Side-chain swaps in a minibinder against a DUF2378 family protein

The target is a bacterial DUF2378 family protein.

Target sequence: MERRGFDDKTATEPRKPPPLPVQVPRRNFEGLFVHALKPTGSFAQSLRDIGYDMEASQEYYPLVVWRAALGVARRYACVGQPPEAANRVLGHRYVEGFAQTLVGRIFATAAPLLGTERCLTRLPTYLRAGREDMKMLLEPVQAGEWRIRVVDPDPLPDFVAGVVEGVLLRTKVLPQVEVLERQTAGYALRVRWTGA

Starting binder: NDLEIEITIRLRDDGRATLEVRIRNEDGREATVEMVADGNRELPLLVEDDDGNVLAVFIPLDRNTRVRIFAEDGRWRVETTDLDN

The two are predicted to dock like this:
């Protein structure tokens, strides 16, 4: 890389990121596990067994490892909860942990300034990272209510619903997210919110 | 394109970067956050243009700089200034 004097430049155009493989970045695991759930003992060992070592983490992991890690998280952190409720809780915990990362702290600081609708508009960019097989369509329905239609060959609707709720909380509103139209390859979310 | 973001990066004696982030919206409301990077070499920020294309700004965390990110005429601009300490 040539250091051609960024100290002298006034502007540089952002670049489109390259398409990612079907992989999940380290930040997903760091948010949920390092910053929120903080596994130790058998919990941490079970994560290592499925391919996620918190002490020697990789930059990217296959999607299957991420999904296995969520299963481990349900077993250890959501004892006795039905899978749908457990996944929603994990979505909340994911956003809590994400907000402690560098990128996430900037987002959490920006979210009230952006407002709810603009945060919703940007959410697919982050949820789809590495998931070119996933499509999300945002549809405003009325003030304080949007619909999100998701095409996903391996759907995780309750986790995504929890993530949406967690994000909207950062915009200083009271969210209510309902999973609709559960299907083998997709679902819809009814996203409602009111002022706090 | 509602936000202007200014990131001031200063290296600590231990080599980690301290980031002071100032964010301002079109209404002039501001928020700030300070943080210390834990081993990160770059800070990737994702922005979206008016056409819905996802763009990335990669901010190096290995030198004292100030980076300003803002929208102008529907395009994202990045200005970098070296700091002498």
């Amino acid at each position: 890389m040539e250091r051609r004097g960024f100290d002298d430049k006034t502007a540089t155009e952002p670049r489109k990121p390259p398409p990612l493989p079907v992989q999940v970045p380290r930040r997903n695991f760091e948010g949920l596990f390092v910053h929120a759930l903080k596994p130790t003992g058998s919990f941490a060992q079970s994560l290592r067994d499925i391919g996620y070592d918190m002490e020697a983490s990789q930059e990217y992991y296959p999607l299957v490892v991420w999904r296995a890690a969520l299963g481990v998280a349900r077993r250890y952190a959501c004892v006795g909860q039905p899978p749908e409720a457990a996944n929603r809780v994990l979505g909340h915990r994911y956003v809590e942990g994400f907000a402690q990362t560098l990128v996430g702290r900037i987002f959490a600081t920006a979210a009230p300034l952006l407002g709810t609708e603009r945060c919703l508009t940007r959410l697919p960019t982050y949820l789809r990272a590495g998931r070119e097989d996933m499509k999300m369509l945002l549809e405003p329905v009325q003030a304080g209510e949007w619909r999100i239609r998701v095409v996903d060959p391996d759907p995780l609707p309750d986790f995504v619903a929890g993530v949406v709720e967690g994000v909207l909380l950062r915009t200083k509103v009271l969210p209510q997210v309902e999973v609709l139209e559960r299907q083998t390859a997709g679902y819809a979310l009814r996203v409602r919110w009111t002022g706090a | 394109n509602d936000l202007e973001i200014e990131i001031t990066i200063r290296l600590r004696d231990d080599g980690r970067a301290t980031l002071e982030v100032r964010i301002r919206n079109e209404d002039g409301r501001e928020a700030t956050v300070e943080m210390v990077a834990d081993g990160n070499r770059e800070l990737p920020l994702l922005v979206e243009d008016d056409d819905g294309n996802v763009l990335a700004v990669f901010i190096p965390l290995d030198r004292n700089t100030r980076v300003r990110i803002f929208a102008e005429d529907g395009r994202w601009r990045v200005e970098t200034t070296d700091l002498d300490n």

Nothing here was measured in a lab: the structures and the effects on binding are all computed predictions.

The first step is L43Y/V54I on the starting binder. Bottom line: much poorer predicted binding. Binder L43, on strand 4, rests against target I106. The tyrosine sits against target L102 and V103 instead, the binder shifts, and its N40 and P44 lose their contacts with those two residues. Position 54 touches target T125 either way. The ring may be too bulky here, though the swaps aren't tested separately. The starting design remains the baseline.

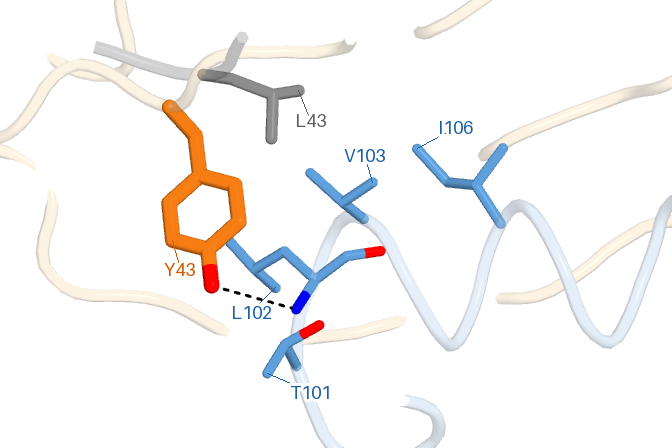
Binder swap L43Y near target L102, V103 and I106, with the old side chain gray, the new one orange and target residues blue. Dashes in these pictures mark polar contacts in a single prediction; a bond that most other predictions lack is treated as absent in the text.

A31W/R63D/T80K is worth a look because it is predicted to impair binding badly, leaving no reliable pose. Binder A31, on strand 3, just grazes target T109 and L113, while binder R63 and T80 make no consistent contact. Tryptophan plausibly overfills the space beside the target helix, but without a pose that is only an inference. The baseline stays.

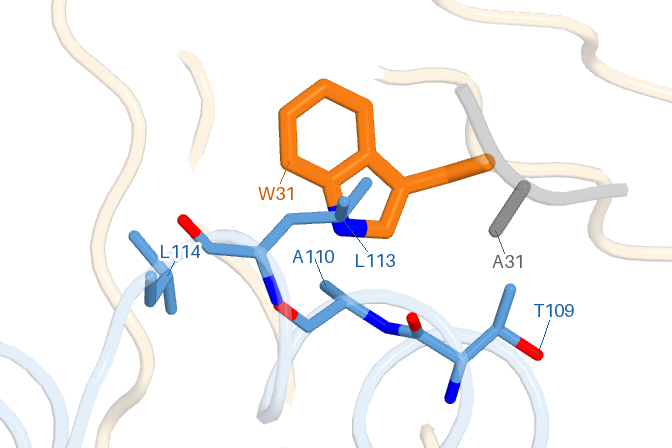
Binder swap A31W, overlaid on the earlier pose, with target T109, A110, L113 and L114.

Relative to the baseline, N25Q/M35W/R75H is expected to bind far worse and is dropped. Binder Q25 keeps the hydrogen bond to the target L113 backbone, binder W35 covers target L102, R105 and I106 as methionine did, and position 75 stays off the interface. The binder moves, though. Despite some new contacts, its E34 backbone loses a hydrogen bond to target R105, and its N40 leaves target L102. Making room for tryptophan may be the cause.

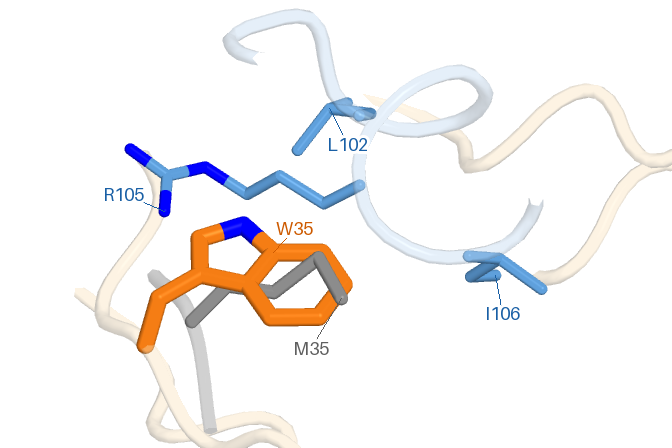
Binder swap M35W beside target L102, R105 and I106.

L43R/R77N sharply weakens predicted binding, so it goes too. Binder R43 gives up leucine's packing against target I106 and only brushes target E30 and L102, while position 77 has no stable contact either way. As with tyrosine, the pose moves and binder N40 and P44 lose their partners. Both results suggest that this nonpolar patch prefers a compact aliphatic side chain at 43.

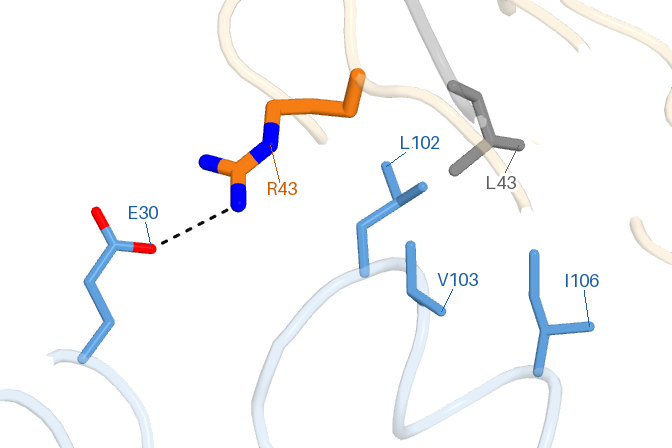
Binder swap L43R with target E30, L102, V103 and I106.

Bottom line on A31G/V47L: improved predicted binding, and a new baseline. The local contacts don't explain it, since binder position 31 still skims target T109 and L113, and 47 has no regular partner. But the binder resettles. Its E48 now lies against target R122 and makes a backbone hydrogen bond to it, and its D50 forms a salt bridge with target R118, while its V33 leaves target T109. Either swap might be letting strand 4 and the next loop reach those arginines.

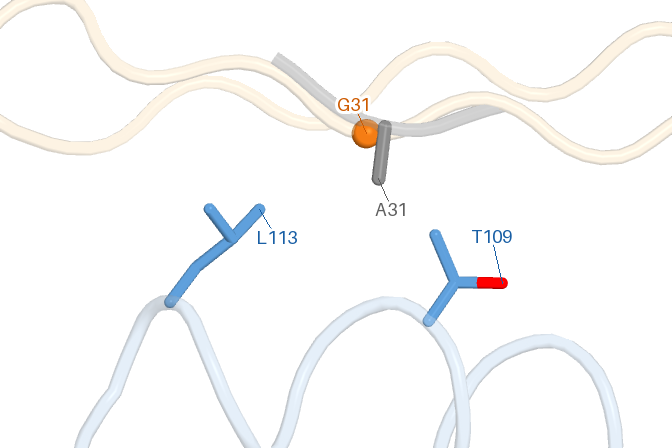
Binder swap A31G next to target T109 and L113.

R29K/L45M is worth a look because it hardly moves predicted binding. Binder R29 hydrogen-bonds to the target P112 backbone and leans on target L113, whereas lysine keeps only a faint touch on L113. Binder position 45 grazes target I106 with either side chain. The arginine's contacts therefore look dispensable, but neither swap is kept.

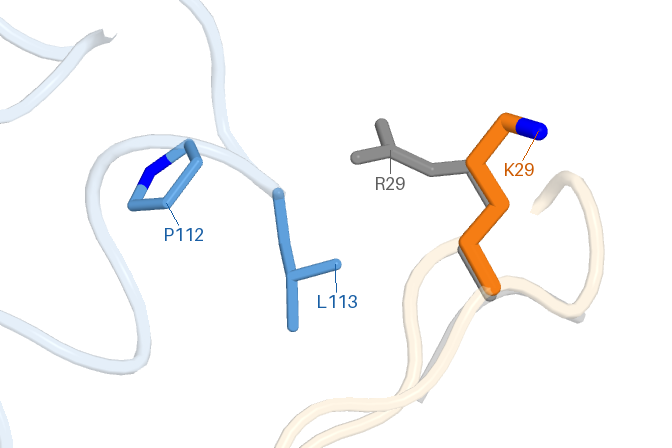
Binder swap R29K beside target P112 and L113.

Compared with the baseline, I23W/M35E/E48W is predicted to bind far worse, with no dependable pose, and is discarded. Three well-connected binder residues change at once: I23 sat against target T109, A110 and L113, M35 against target L102, R105 and I106, and E48 bonded to target R122 and T125. Crowding by either tryptophan, or a charge on mostly nonpolar surface, could be responsible.

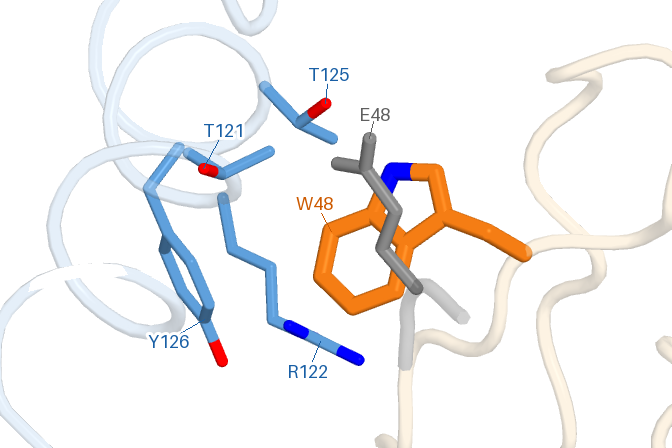
Binder swap E48W, overlaid on the earlier pose, with target T121, R122, T125 and Y126.

D2E/L45V weakens modelled binding and isn't kept. Binder D2 only brushed target L114, and the longer glutamate reaches a salt bridge with target R118. Position 45 stays marginal. As the pose shifts, some packing appears elsewhere, but binder L3 and R29 come off target L113, and binder E48 loses its backbone bond to target R122. A new salt bridge apparently need not pay for the rearrangement that comes with it.

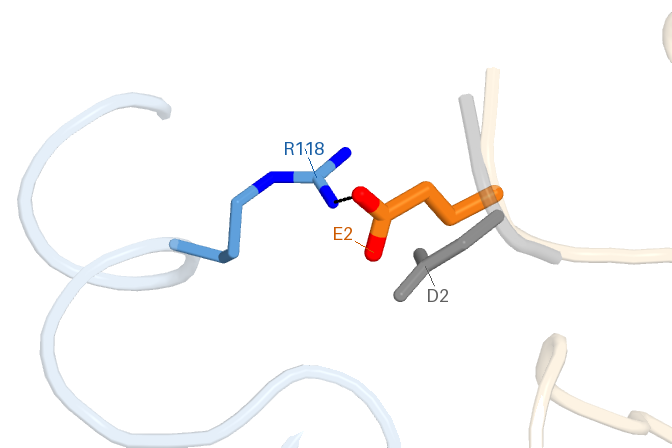
Binder swap D2E near target R118, with the old binder overlaid on the new pose.

Bottom line on D2S/P44Y/L46Q: predicted binding is about the same, so the baseline stands. Binder S2 has no lasting contact, and Y44 loses most of proline's packing on target V103. Binder Q46 trades packing on target T125 for a backbone hydrogen bond to target Y126. Meanwhile binder L45 picks up target V103, and binder I23 takes over from L43 on target I106. The gains and losses seem to cancel.

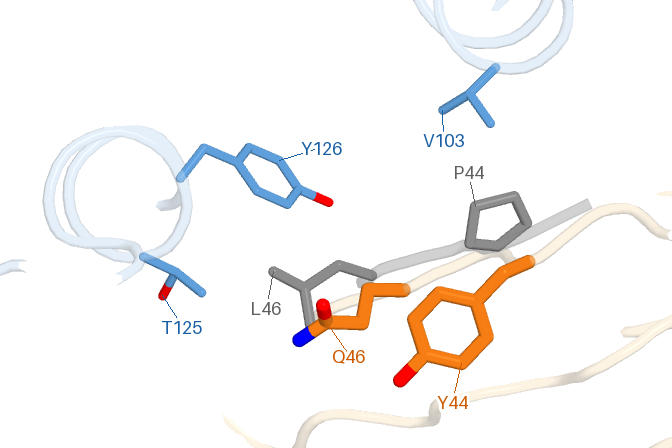
Binder swaps L46Q and P44Y with target V103, T125 and Y126.

N1G/E48Q/D49S deserves a look because it improves predicted binding, becoming the baseline. Binder N1 had no steady partner, but in the adjusted pose G1 makes a backbone hydrogen bond to target R118. Binder Q48 keeps glutamate's contacts with target R122 and T125, so those evidently don't need a negative charge. Position 49 grazes target R122 before and after. The new bond is a plausible contributor, but no swap can be credited alone.

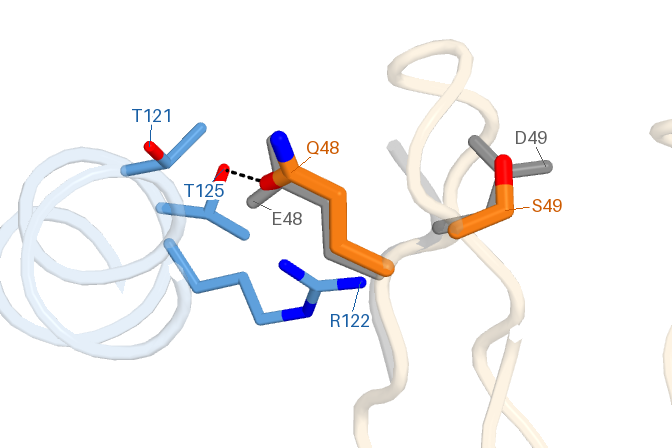
Binder swaps E48Q and D49S beside target T121, R122 and T125.

Relative to that baseline, L45K/Q48M/D50N is expected to bind far worse and is rejected. Methionine lacks glutamine's polar amide, and binder M48 loses target R122 and T125 altogether. Binder D50 had salt bridges to target R118 and R122, which neutral asparagine cannot form. Binder K45 grazes target V103 instead of I106, and binder N40, L43 and L46 lose packing too. Losing the polar anchors is a likely cause, though lysine near nonpolar surface may add to it.

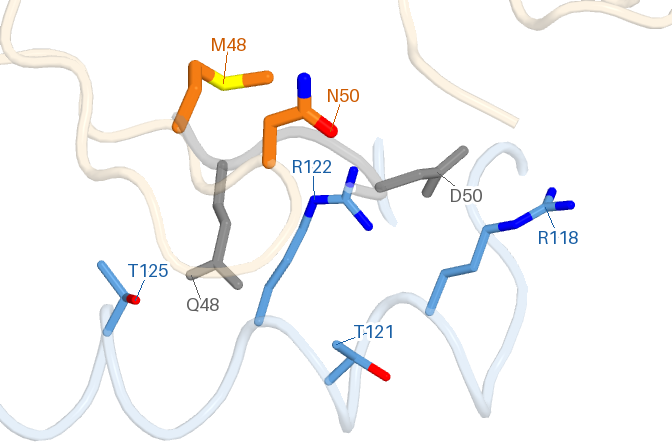
Binder swaps Q48M and D50N with target R118, T121, R122 and T125.

I23V/M35Y has essentially no effect on computed binding and isn't carried forward. Binder V23 still reaches target T109, A110 and L113. Binder Y35 keeps target L102 and R105, loses I106 and adds a hydrogen bond to the L102 backbone. That may help offset the hydrogen bonds lost by binder N25 and E34. An aromatic ring at 35 can evidently be accommodated, at least alongside V23.

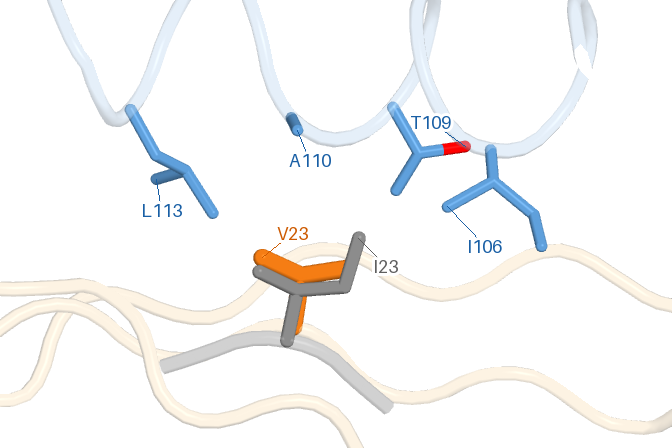
Binder swap I23V among target I106, T109, A110 and L113.

Bottom line on N40T/N64P: no real change in predicted binding, and the same baseline. Both sit in binder loops. Threonine at 40 loosens asparagine's contact with target L102, and 64 stays off the interface. This suggests that losing the N40 contact was not, by itself, behind the earlier large drops.

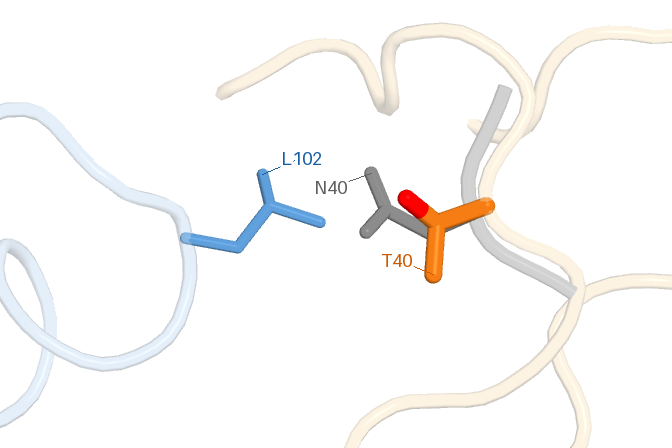
Binder swap N40T next to target L102.

I23V/R29E/L47I is worth a look because it leaves predicted binding about level. Binder V23 again keeps isoleucine's contacts, E29 mostly lets go of target L113, and position 47 skims target Y126 either way. Even a charge reversal at 29 is tolerated here, which fits a peripheral role. The baseline is unchanged.

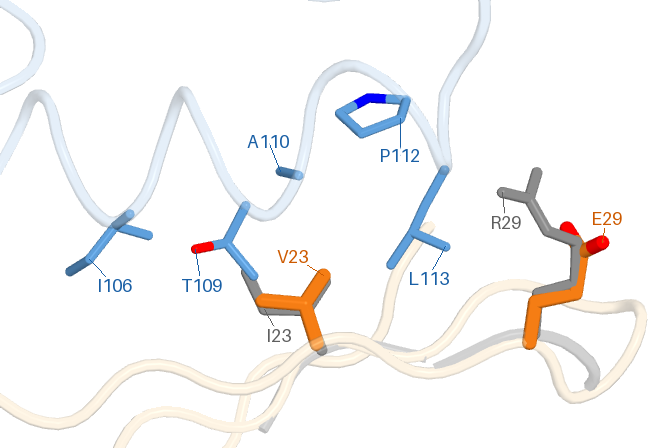
Binder swaps I23V and R29E with target I106, T109, A110, P112 and L113.

Against the baseline, L3I/G31S/S49Y is predicted to bind far worse and is set aside. Binder L3 nestles among target A110, L113 and L114, but isoleucine, branching nearer the backbone, holds only L114. Binder S31 remains a light touch, and Y49 loses serine's faint contact with target R122. Despite gains elsewhere, binder D2 loses its salt bridge to target R122, binder V33 leaves target R105, and binder L46 loses its backbone bond to target Y126. Poorer fit at 3 may matter, as may extra bulk at 31 or 49.

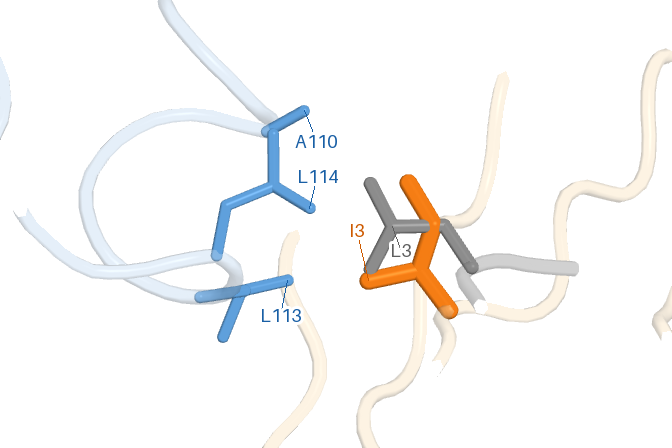
Binder swap L3I beside target A110, L113 and L114.

The best design overall carries N1G/A31G/V47L/E48Q/D49S. It is predicted to bind far better than the start, with a confidently modelled interface.

Final binder: GDLEIEITIRLRDDGRATLEVRIRNEDGREGTVEMVADGNRELPLLLQSDDGNVLAVFIPLDRNTRVRIFAEDGRWRVETTDLDN

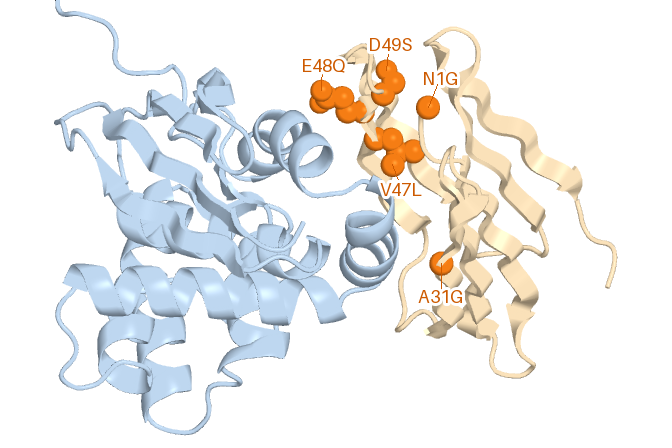
The whole final complex, with the target pale blue, the binder pale orange and side chains that differ from the start as orange spheres.

For this target, the predictions favor medium-sized nonpolar side chains against the helical surface from L102 to L114: leucine at binder positions 3 and 43, isoleucine or valine at 23, and methionine at 35, with tyrosine tolerated alongside V23. Around target R118, R122 and T125 they favor polar partners, namely glutamine or glutamate at binder 48 and aspartate at 50. Small residues at binder 1, 31 and 49 accompany the gains, while 29 and 40 look forgiving.

They argue against tyrosine or arginine at binder 43, tryptophan at 23, 31, 35 or 48, and removing the polar anchors at 48 and 50. Each of those was tried with other swaps, so treat them as likely hazards rather than isolated causes.